Target, the Cullin neddylation domain-containing protein from Digenea: MPLTPENQVQSITVKESEPERQETRARADENRRYVIEATIVRVMKARKTLGHGQLVVEVIEQLKSRFVPTPVMIKQRIESLIEREFLARMEDDRRVYRYLA

Starting antibody Fv, with heavy chain (HC) and light chain (LC) each numbered sequentially: VH: DVQLQESGPSLVKPSQTLSLTCSVTGDSITSRNWSWIRKFPGNRLEYMGYVSSSGSTYYNPSLKSRISITRDTSKNQYYLDLNSVTTEDTATYYCANVGGIYWGQGTLVTVSA VL: DIVLTQSPATLSVTPGNSVSLSCRASQSIIIFLHWYQQKSHESPRLLIKFADDALSGIPSRFSGSGSGTDFTLSINSVETEDFGMYFCQQGVSKPFTFGGGTKLEIK

Predicted complex (target, then binder):
Amino acid sequence: MPLTPENQVQSITVKESEPERQETRARADENRRYVIEATIVRVMKARKTLGHGQLVVEVIEQLKSRFVPTPVMIKQRIESLIEREFLARMEDDRRVYRYLA
Amino acid sequence: DVQLQESGPSLVKPSQTLSLTCSVTGDSITSRNWSWIRKFPGNRLEYMGYVSSSGSTYYNPSLKSRISITRDTSKNQYYLDLNSVTTEDTATYYCANVGGIYWGQGTLVTVSA
Amino acid sequence: DIVLTQSPATLSVTPGNSVSLSCRASQSIIIFLHWYQQKSHESPRLLIKFADDALSGIPSRFSGSGSGTDFTLSINSVETEDFGMYFCQQGVSKPFTFGGGTKLEIK
């Protein structure tokens, strides 16, 4: 019985322009920031108050199967949430955050 | 308890600068972030911008370089300046904290010749 | 800019009946959708933040749901004090934007 021959077909790769590549990366980075922020909100809504170190650990644990955020990225998202008044620092310990109900 | 009140002219001529004051009582303006929001005829709301507790600002790109938000911590007030107004800037102007909890009562500003 | 589309534009309802208001985002905003109520001659009032987290003091008949792009504000057993405008707002991508509003009015 004859075997069906396999054809190798070279794929043609269409390269994005540099502006298109920059736009695609910017959208992906924006989405990662939103996901980190949403995770922080979920953790803080449950905890009400939480120290910075514990918050970073919990955020990394919840996200690690999707992507691994750096502590710097998490800190930047915490500061953005504070700026938008979704979180606040405790007055007597700036390393502790509280969820603003 | 925190209270906000807008003040300023109710009528501004085209090409002039619209200037409004928000007076804050019950909290220091350095402890929160403060915004301006406007409501056009026909119920469309636009977020104009804010000044943060550190004094940094954010402005809606739709207002280009026409907008300025400043504050005076000694008077516990923050301000809106909108340059080169047209009739399309006719709206009710609100001051509010960025979190959206505290709002002024709103002030209608009409731009007409 | 993220566009928020609210529907219907007007809801006419008899007090005691339940209603749902829709807000749809032009791209995912995950949970960063907030609901405001504005009655005649009043300032906006924040009802619900993060899609489903009602603020303290908001009557329990108000609830929010949804994530991503499709969001709903539900009012069970509408009361006469509930009539007015309802706006959704996204607070994740600058510029922060509002929906066009739904007018809730008496039938």

All structures and binding changes described here are a computational model's predictions, not experimental observations.

## Design 1: HC 98

The mutation HC V98->N gives a design that is predicted to bind more weakly than the starting antibody. In CDR-H3, the valine rests against target R84 and E85. Asparagine keeps both contacts and adds a hydrogen bond to the backbone of target E83, while HC R32 and HC N33 settle against target E85 and E83, respectively. These gains do not explain the result, though burying a polar amide may cost more than its hydrogen bond returns. The starting antibody remains the running best.

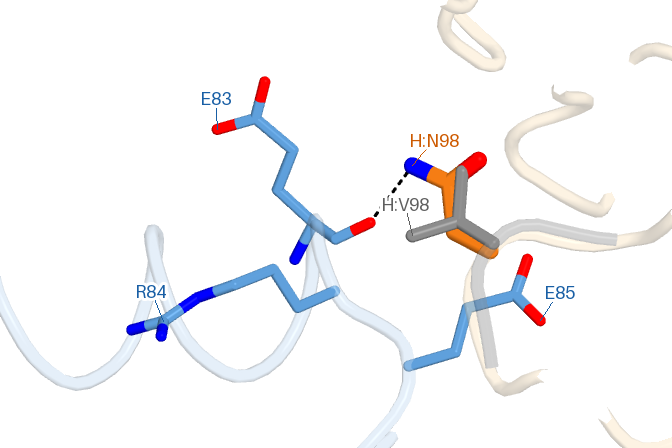
HC V98->N beside target E83, R84 and E85, with the old side chain in gray, the new one in orange and target residues in blue. These views use one predicted model apiece and draw its polar contacts as dashes; the text counts only contacts that most of the models share.

## Design 2: HC 32

With HC R32->K, the design scores above the starting antibody. The CDR-H1 arginine only grazes target E85, whereas lysine lies against it, and the backbone of HC V98 gains a hydrogen bond to the same glutamate. Both side chains are positive, so any advantage probably comes from how the slimmer lysine fits beside this acidic loop residue. This design becomes the running best.

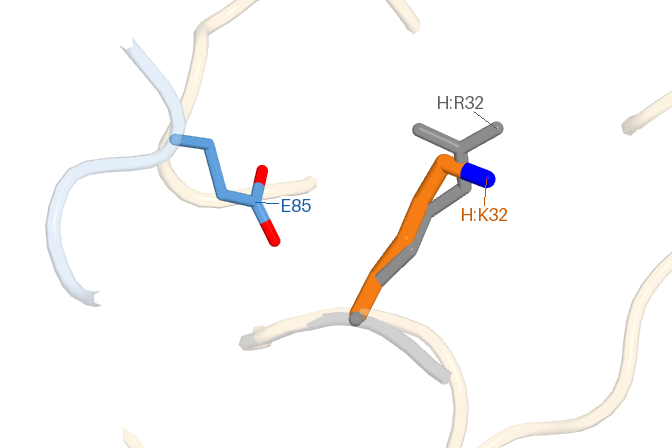
HC R32->K next to target E85.

## Design 3: HC 50

HC Y50->I makes the antibody less likely to bind, by the model. The CDR-H2 tyrosine leans on target E83 and hydrogen bonds to it. Isoleucine is shorter, has no hydroxyl and makes no lasting contact with the target. The backbone hydrogen bond from HC V98 to target E85 also disappears. Tyrosine's reach and polar tip appear to suit this site, and it is retained.

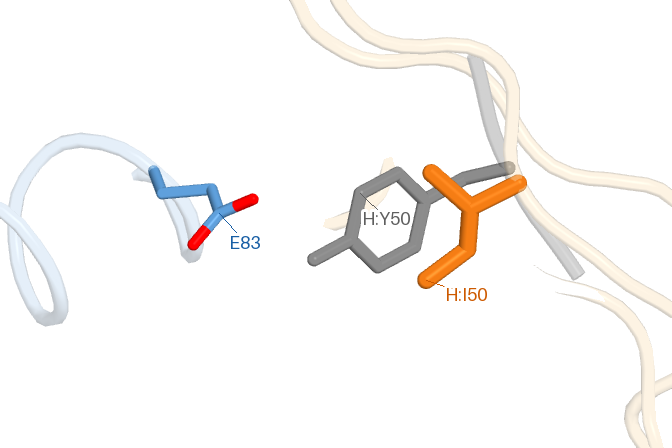
HC Y50->I near target E83.

## Design 4: HC 33 and LC 96

Combining HC N33->K with LC F96->L puts the design far below the running best. Beforehand, HC N33 in CDR-H1 hydrogen bonds to the backbone of target E83 and, through its own backbone, to target E85, while LC F96 in CDR-L3 sits against target R84. The model cannot place the mutant on the target with confidence, so there are no new contacts to compare. A long lysine may be unable to reproduce the asparagine's close backbone contact, but either mutation could be responsible. Neither is kept.

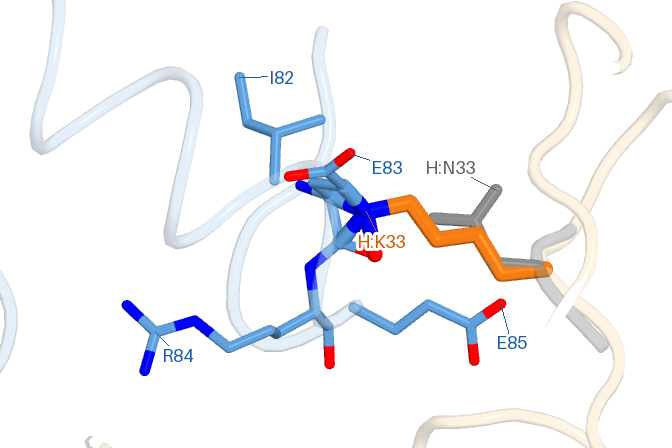
HC N33->K, with target I82, E83, R84 and E85.

## Design 5: LC 53

LC D53->E is predicted to bind more tightly than the running best. The CDR-L2 aspartate touches target K45 and hydrogen bonds to target Y99, but in the running best it lacks the salt bridge to K45 seen in the starting complex. Glutamate forms that bridge, keeps the hydrogen bond and lies against both residues. Its extra methylene plausibly lets the same charge reach both partners more easily. Farther away, LC Q27 gains a hydrogen bond to target E30, and LC K94 a salt bridge to target E83. The mutation is carried forward.

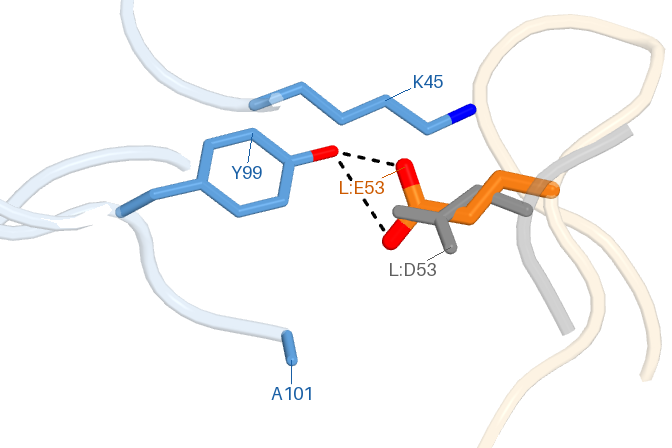
LC D53->E among target K45, Y99 and A101.

## Design 6: LC 30 and LC 93

The pair LC I30->V and LC S93->A raises the predicted likelihood of binding. In CDR-L1, the isoleucine contacts Y34 and V35 on a target helix, and valine retains only Y34. In CDR-L3, the serine by now merely brushes target E30 and Y34, and alanine brushes Y34 alone. The contacts do not account for the gain, and it cannot be assigned to either mutation. Smaller side chains at least seem acceptable here, and both join the running best.

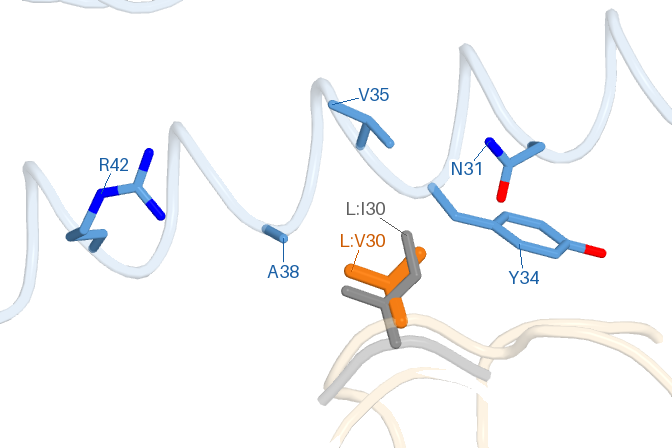
LC I30->V facing target N31, Y34, V35, A38 and R42.

## Design 7: HC 33 and HC 97

A design carrying HC N33->D and HC N97->Q is much less likely to bind, by the model. Both asparagines serve the same stretch of target: HC N33 engages the E83 backbone and E85, and HC N97 in CDR-H3 hydrogen bonds to E85. No reliable bound arrangement emerges for the mutant. Aspartate removes a hydrogen bond donor and puts negative charge near two glutamates, while glutamine moves its amide outward. Either could upset this network, and both are dropped.

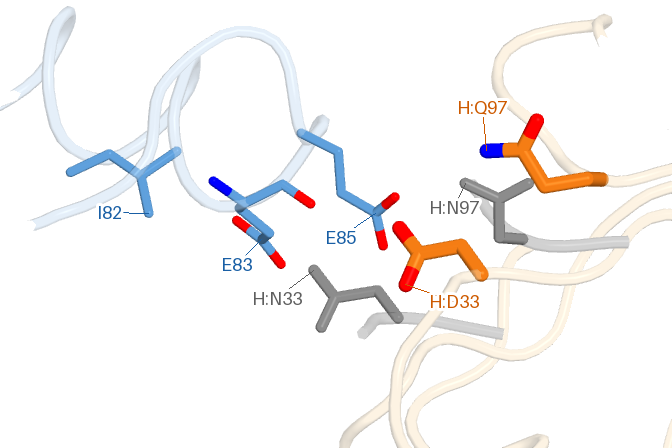
HC N33->D and HC N97->Q around target I82, E83 and E85.

## Design 8: LC 29

After LC I29->M, predicted binding is weaker. Isoleucine and methionine alike make only glancing contact with target Y34, so the interface offers no explanation. This position commonly points inward to support CDR-L1, and a flexible methionine may hold the loop less well. The running best is unchanged.

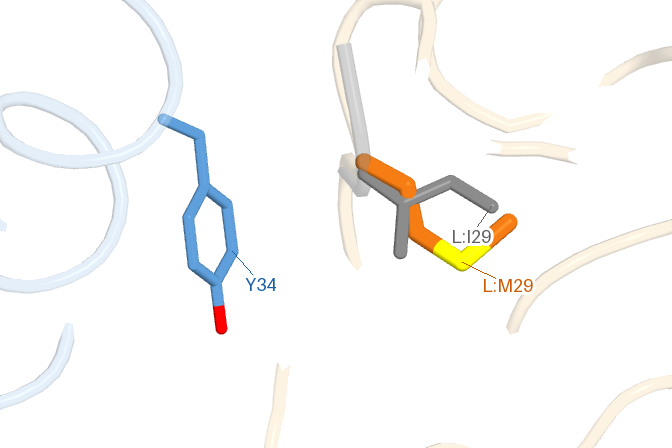
LC I29->M near target Y34.

## Design 9: HC 29

HC I29->V scores about level with the running best. Neither side chain at this CDR-H1 position keeps in contact with the target. Elsewhere, LC D52 gains a salt bridge to target K45, and HC V98 loses its side-chain contact with target E85. Trimming a methyl group away from the interface appears neutral, and the mutation is not adopted.

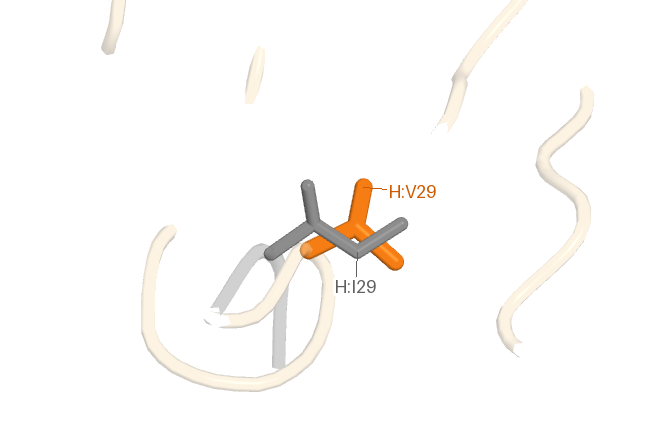
HC I29->V, with no target residue close enough to be drawn.

## Design 10: LC 53 and LC 92

Together, LC E53->F and LC V92->R are predicted to bind much more weakly. The glutamate had tied into target K45 and Y99, and the CDR-L3 valine had rested on target Y34. The mutant's position on the target is too uncertain to read contacts from. Phenylalanine cannot form the glutamate's salt bridge or hydrogen bond, and arginine brings bulk and charge to a small hydrophobic contact. This design cannot separate those possible costs, and it is set aside.

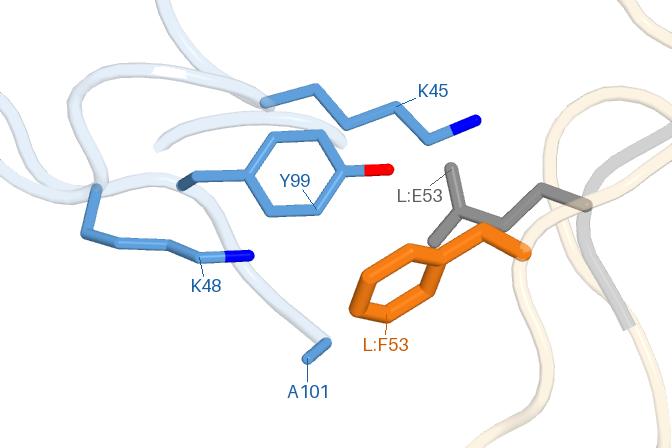
LC E53->F, with target K45, K48, Y99 and A101.

## Design 11: HC 52 and LC 96

HC S52->R with LC F96->K scores above the running best. The CDR-H2 serine has no stable contact with the target, but arginine reaches target E83, lying along it and forming a salt bridge. The lysine at LC 96 only skims target R84, where phenylalanine had sat firmly. LC Q27 gains contact with target R27. Lost are the side-chain contacts of HC V98 with target E85 and LC K49 with target A101, along with the backbone hydrogen bond from LC G91 to target R84.

The new salt bridge is a plausible source of the gain, but neither mutation is tested alone, so the lysine could be helping or simply tolerated. Both enter the running best.

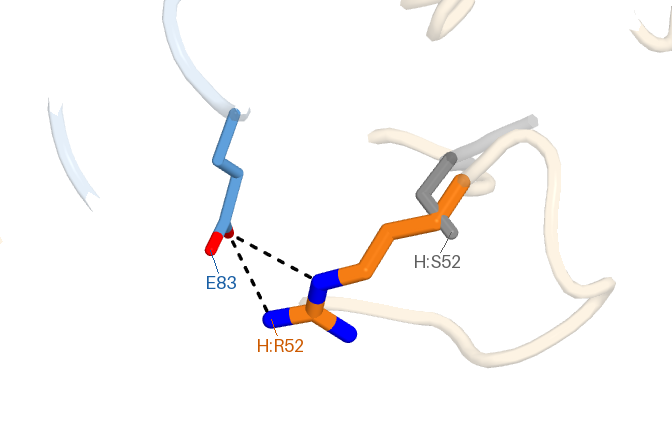
HC S52->R beside target E83.

## Design 12: HC 97 and LC 94

Introducing HC N97->K and LC K94->E sharply lowers the predicted chance of binding. Lysine at HC 97 loses the asparagine's hydrogen bond to target E85 and hardly meets that residue, despite their opposite charges. The charge reversal at LC 94, in CDR-L3, removes a salt bridge to target E83 and leaves no persistent contact. The damage spreads: HC K32 and the HC N33 backbone let go of target E85, and HC Y50 no longer leans on target E83. This acidic patch seems to need precise placement as well as complementary charge, although each mutation's share is unknown. Both are discarded.

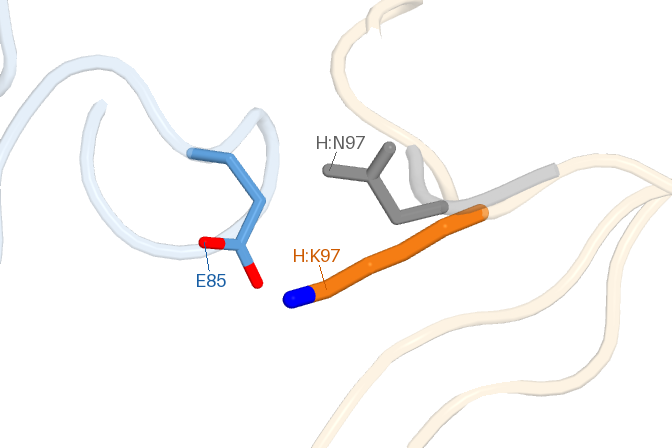
HC N97->K next to target E85.

## Design 13: HC 33 and LC 28

The design with HC N33->H and LC S28->Y falls far below the running best. Histidine sits against target E83 and E85 and preserves the backbone hydrogen bond to E85, but loses the bond to the E83 backbone. Tyrosine in CDR-L1, like the serine before it, only brushes target N31 and Y34. New contacts of HC V98 with target E85 and LC V30 with target A38 do not rescue the design. The missing hydrogen bond is a reasonable suspect, though the tyrosine cannot be cleared. Neither mutation is retained.

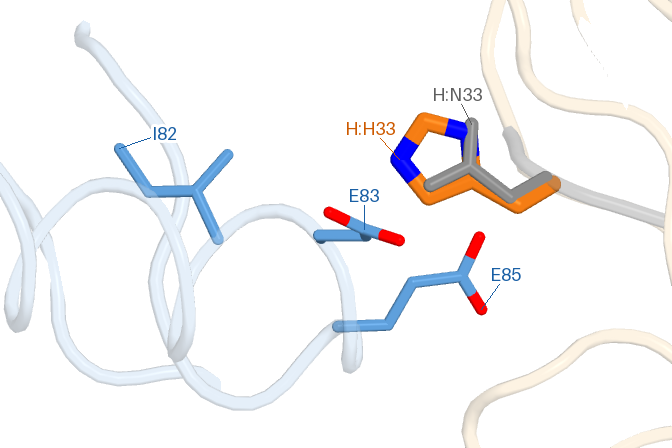
HC N33->H, with target I82, E83 and E85.

## Design 14: LC 32

LC F32->H is predicted to bind far more weakly. The CDR-L1 phenylalanine covers target Y34, E37, A38 and V41, a largely hydrophobic helix face. With histidine, the antibody docks differently, and this residue instead contacts and hydrogen bonds to target E79 and E83. The smaller, more polar ring probably fails to anchor the original arrangement. Phenylalanine stays.

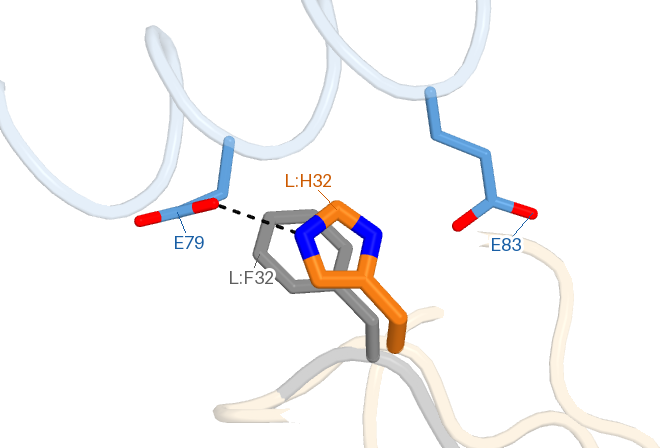
LC F32->H near target E79 and E83, with the old binder laid onto the new pose.

## Design 15: LC 53

On its own, LC E53->F makes binding much less likely, by the model. The ring lies against target V41 and K45 but gives up the salt bridge to K45 and the hydrogen bond and packing with target Y99. HC V98 regains contact with target E85, while LC Q27 loses target R27. Hydrophobic contact appears a poor substitute for the polar pairing. This mutation could therefore be enough to explain design 10, leaving the effect of LC V92->R unresolved. The running best keeps its glutamate.

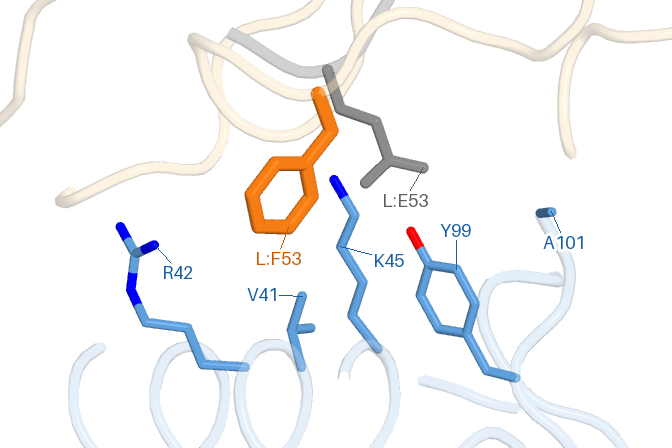
LC E53->F among target V41, R42, K45, Y99 and A101.

## Design 16: HC 33 and HC 98

HC N33->T paired with HC V98->M scores below the running best. Threonine keeps the backbone hydrogen bond to target E85 but not the bond to the E83 backbone. Methionine touches target R84 and E85, yet loses the backbone hydrogen bond that valine made to E85. Target E83 also loses its packing with HC Y50 and its salt bridge with LC K94, and LC Q27 leaves target R27. A loosened grip on this patch likely explains the decline, whichever mutation causes it. The pair is not carried forward.

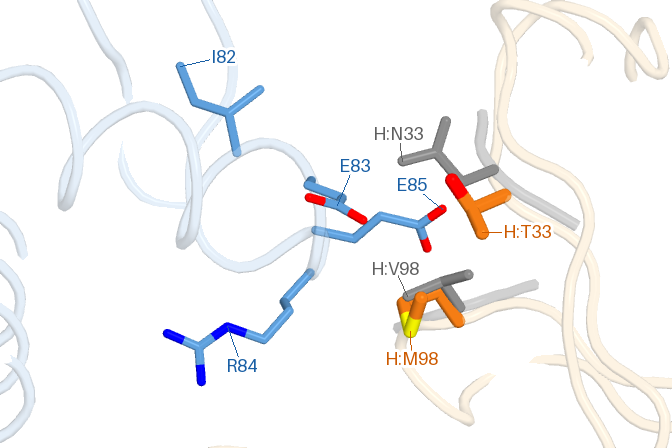
HC V98->M and HC N33->T around target I82, E83, R84 and E85.

## Design 17: HC 32

The reversion HC K32->R leaves predicted binding about the same. Lysine lies against target E85, and arginine again only grazes it. The advantage seen in design 2 thus seems to depend on the surrounding residues, or to be less robust than it first appeared. Lysine is kept.

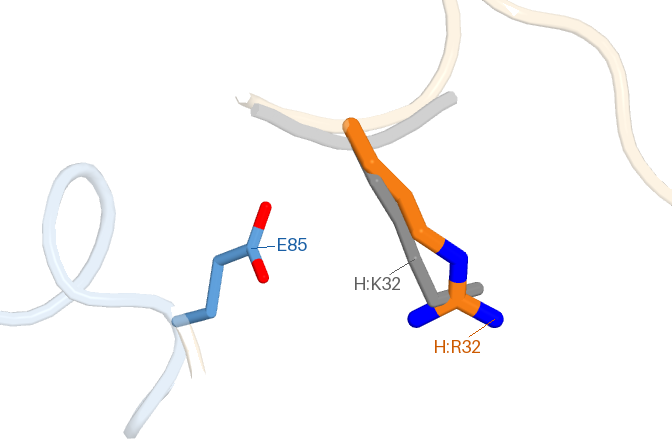
HC K32->R next to target E85.

## What the predictions favor

The best design overall is design 11, which is predicted to bind far more tightly than the starting antibody and has a confidently modelled interface. It carries HC R32->K, HC S52->R, LC I30->V, LC D53->E, LC S93->A and LC F96->K.

Final sequence: VH: DVQLQESGPSLVKPSQTLSLTCSVTGDSITSKNWSWIRKFPGNRLEYMGYVRSSGSTYYNPSLKSRISITRDTSKNQYYLDLNSVTTEDTATYYCANVGGIYWGQGTLVTVSA VL: DIVLTQSPATLSVTPGNSVSLSCRASQSIVIFLHWYQQKSHESPRLLIKFADEALSGIPSRFSGSGSGTDFTLSINSVETEDFGMYFCQQGVAKPKTFGGGTKLEIK

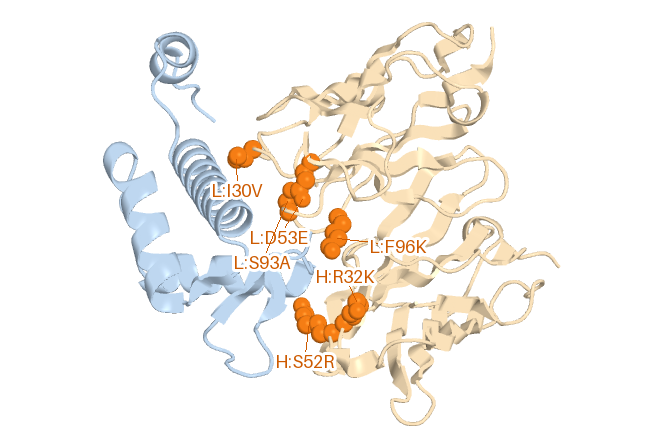
The whole final complex, with the target in pale blue, the binder in pale orange and side chains that differ from the start as orange spheres.

Around target E83, R84 and E85, the predictions favor well-placed hydrogen bond donors with positive charge nearby. HC Y50, HC R52 and LC K94 converge on target E83, and HC N33 bonds to its backbone. HC N97 and the backbones of HC N33, V98 and G99 hold target E85, with lysine or arginine acceptable alongside at HC 32. Valine at HC 98, against target R84, fares better than either alternative, though only asparagine is tested alone. Every design replacing HC N33 or HC N97 scores lower, always with a second mutation present, so keeping both asparagines is the cautious choice.

On the target helix bearing Y34, A38 and V41, the model favors hydrophobic side chains. LC F32 is the best-supported anchor, flanked by LC V30, I31 and V92. LC F50 and LC H34 extend the contact to target F86, while LC Q27 and LC K49 add hydrogen bonds at the edges, though none of these four is varied. Between target K45 and Y99, the preference is for an acid at LC 53, with glutamate ahead of aspartate.

The predictions argue against histidine at LC 32, phenylalanine at LC 53, isoleucine at HC 50 and methionine at LC 29. They also suggest avoiding new negative charge near target E83 and E85, and giving up an established hydrogen bond for extra bulk or charge.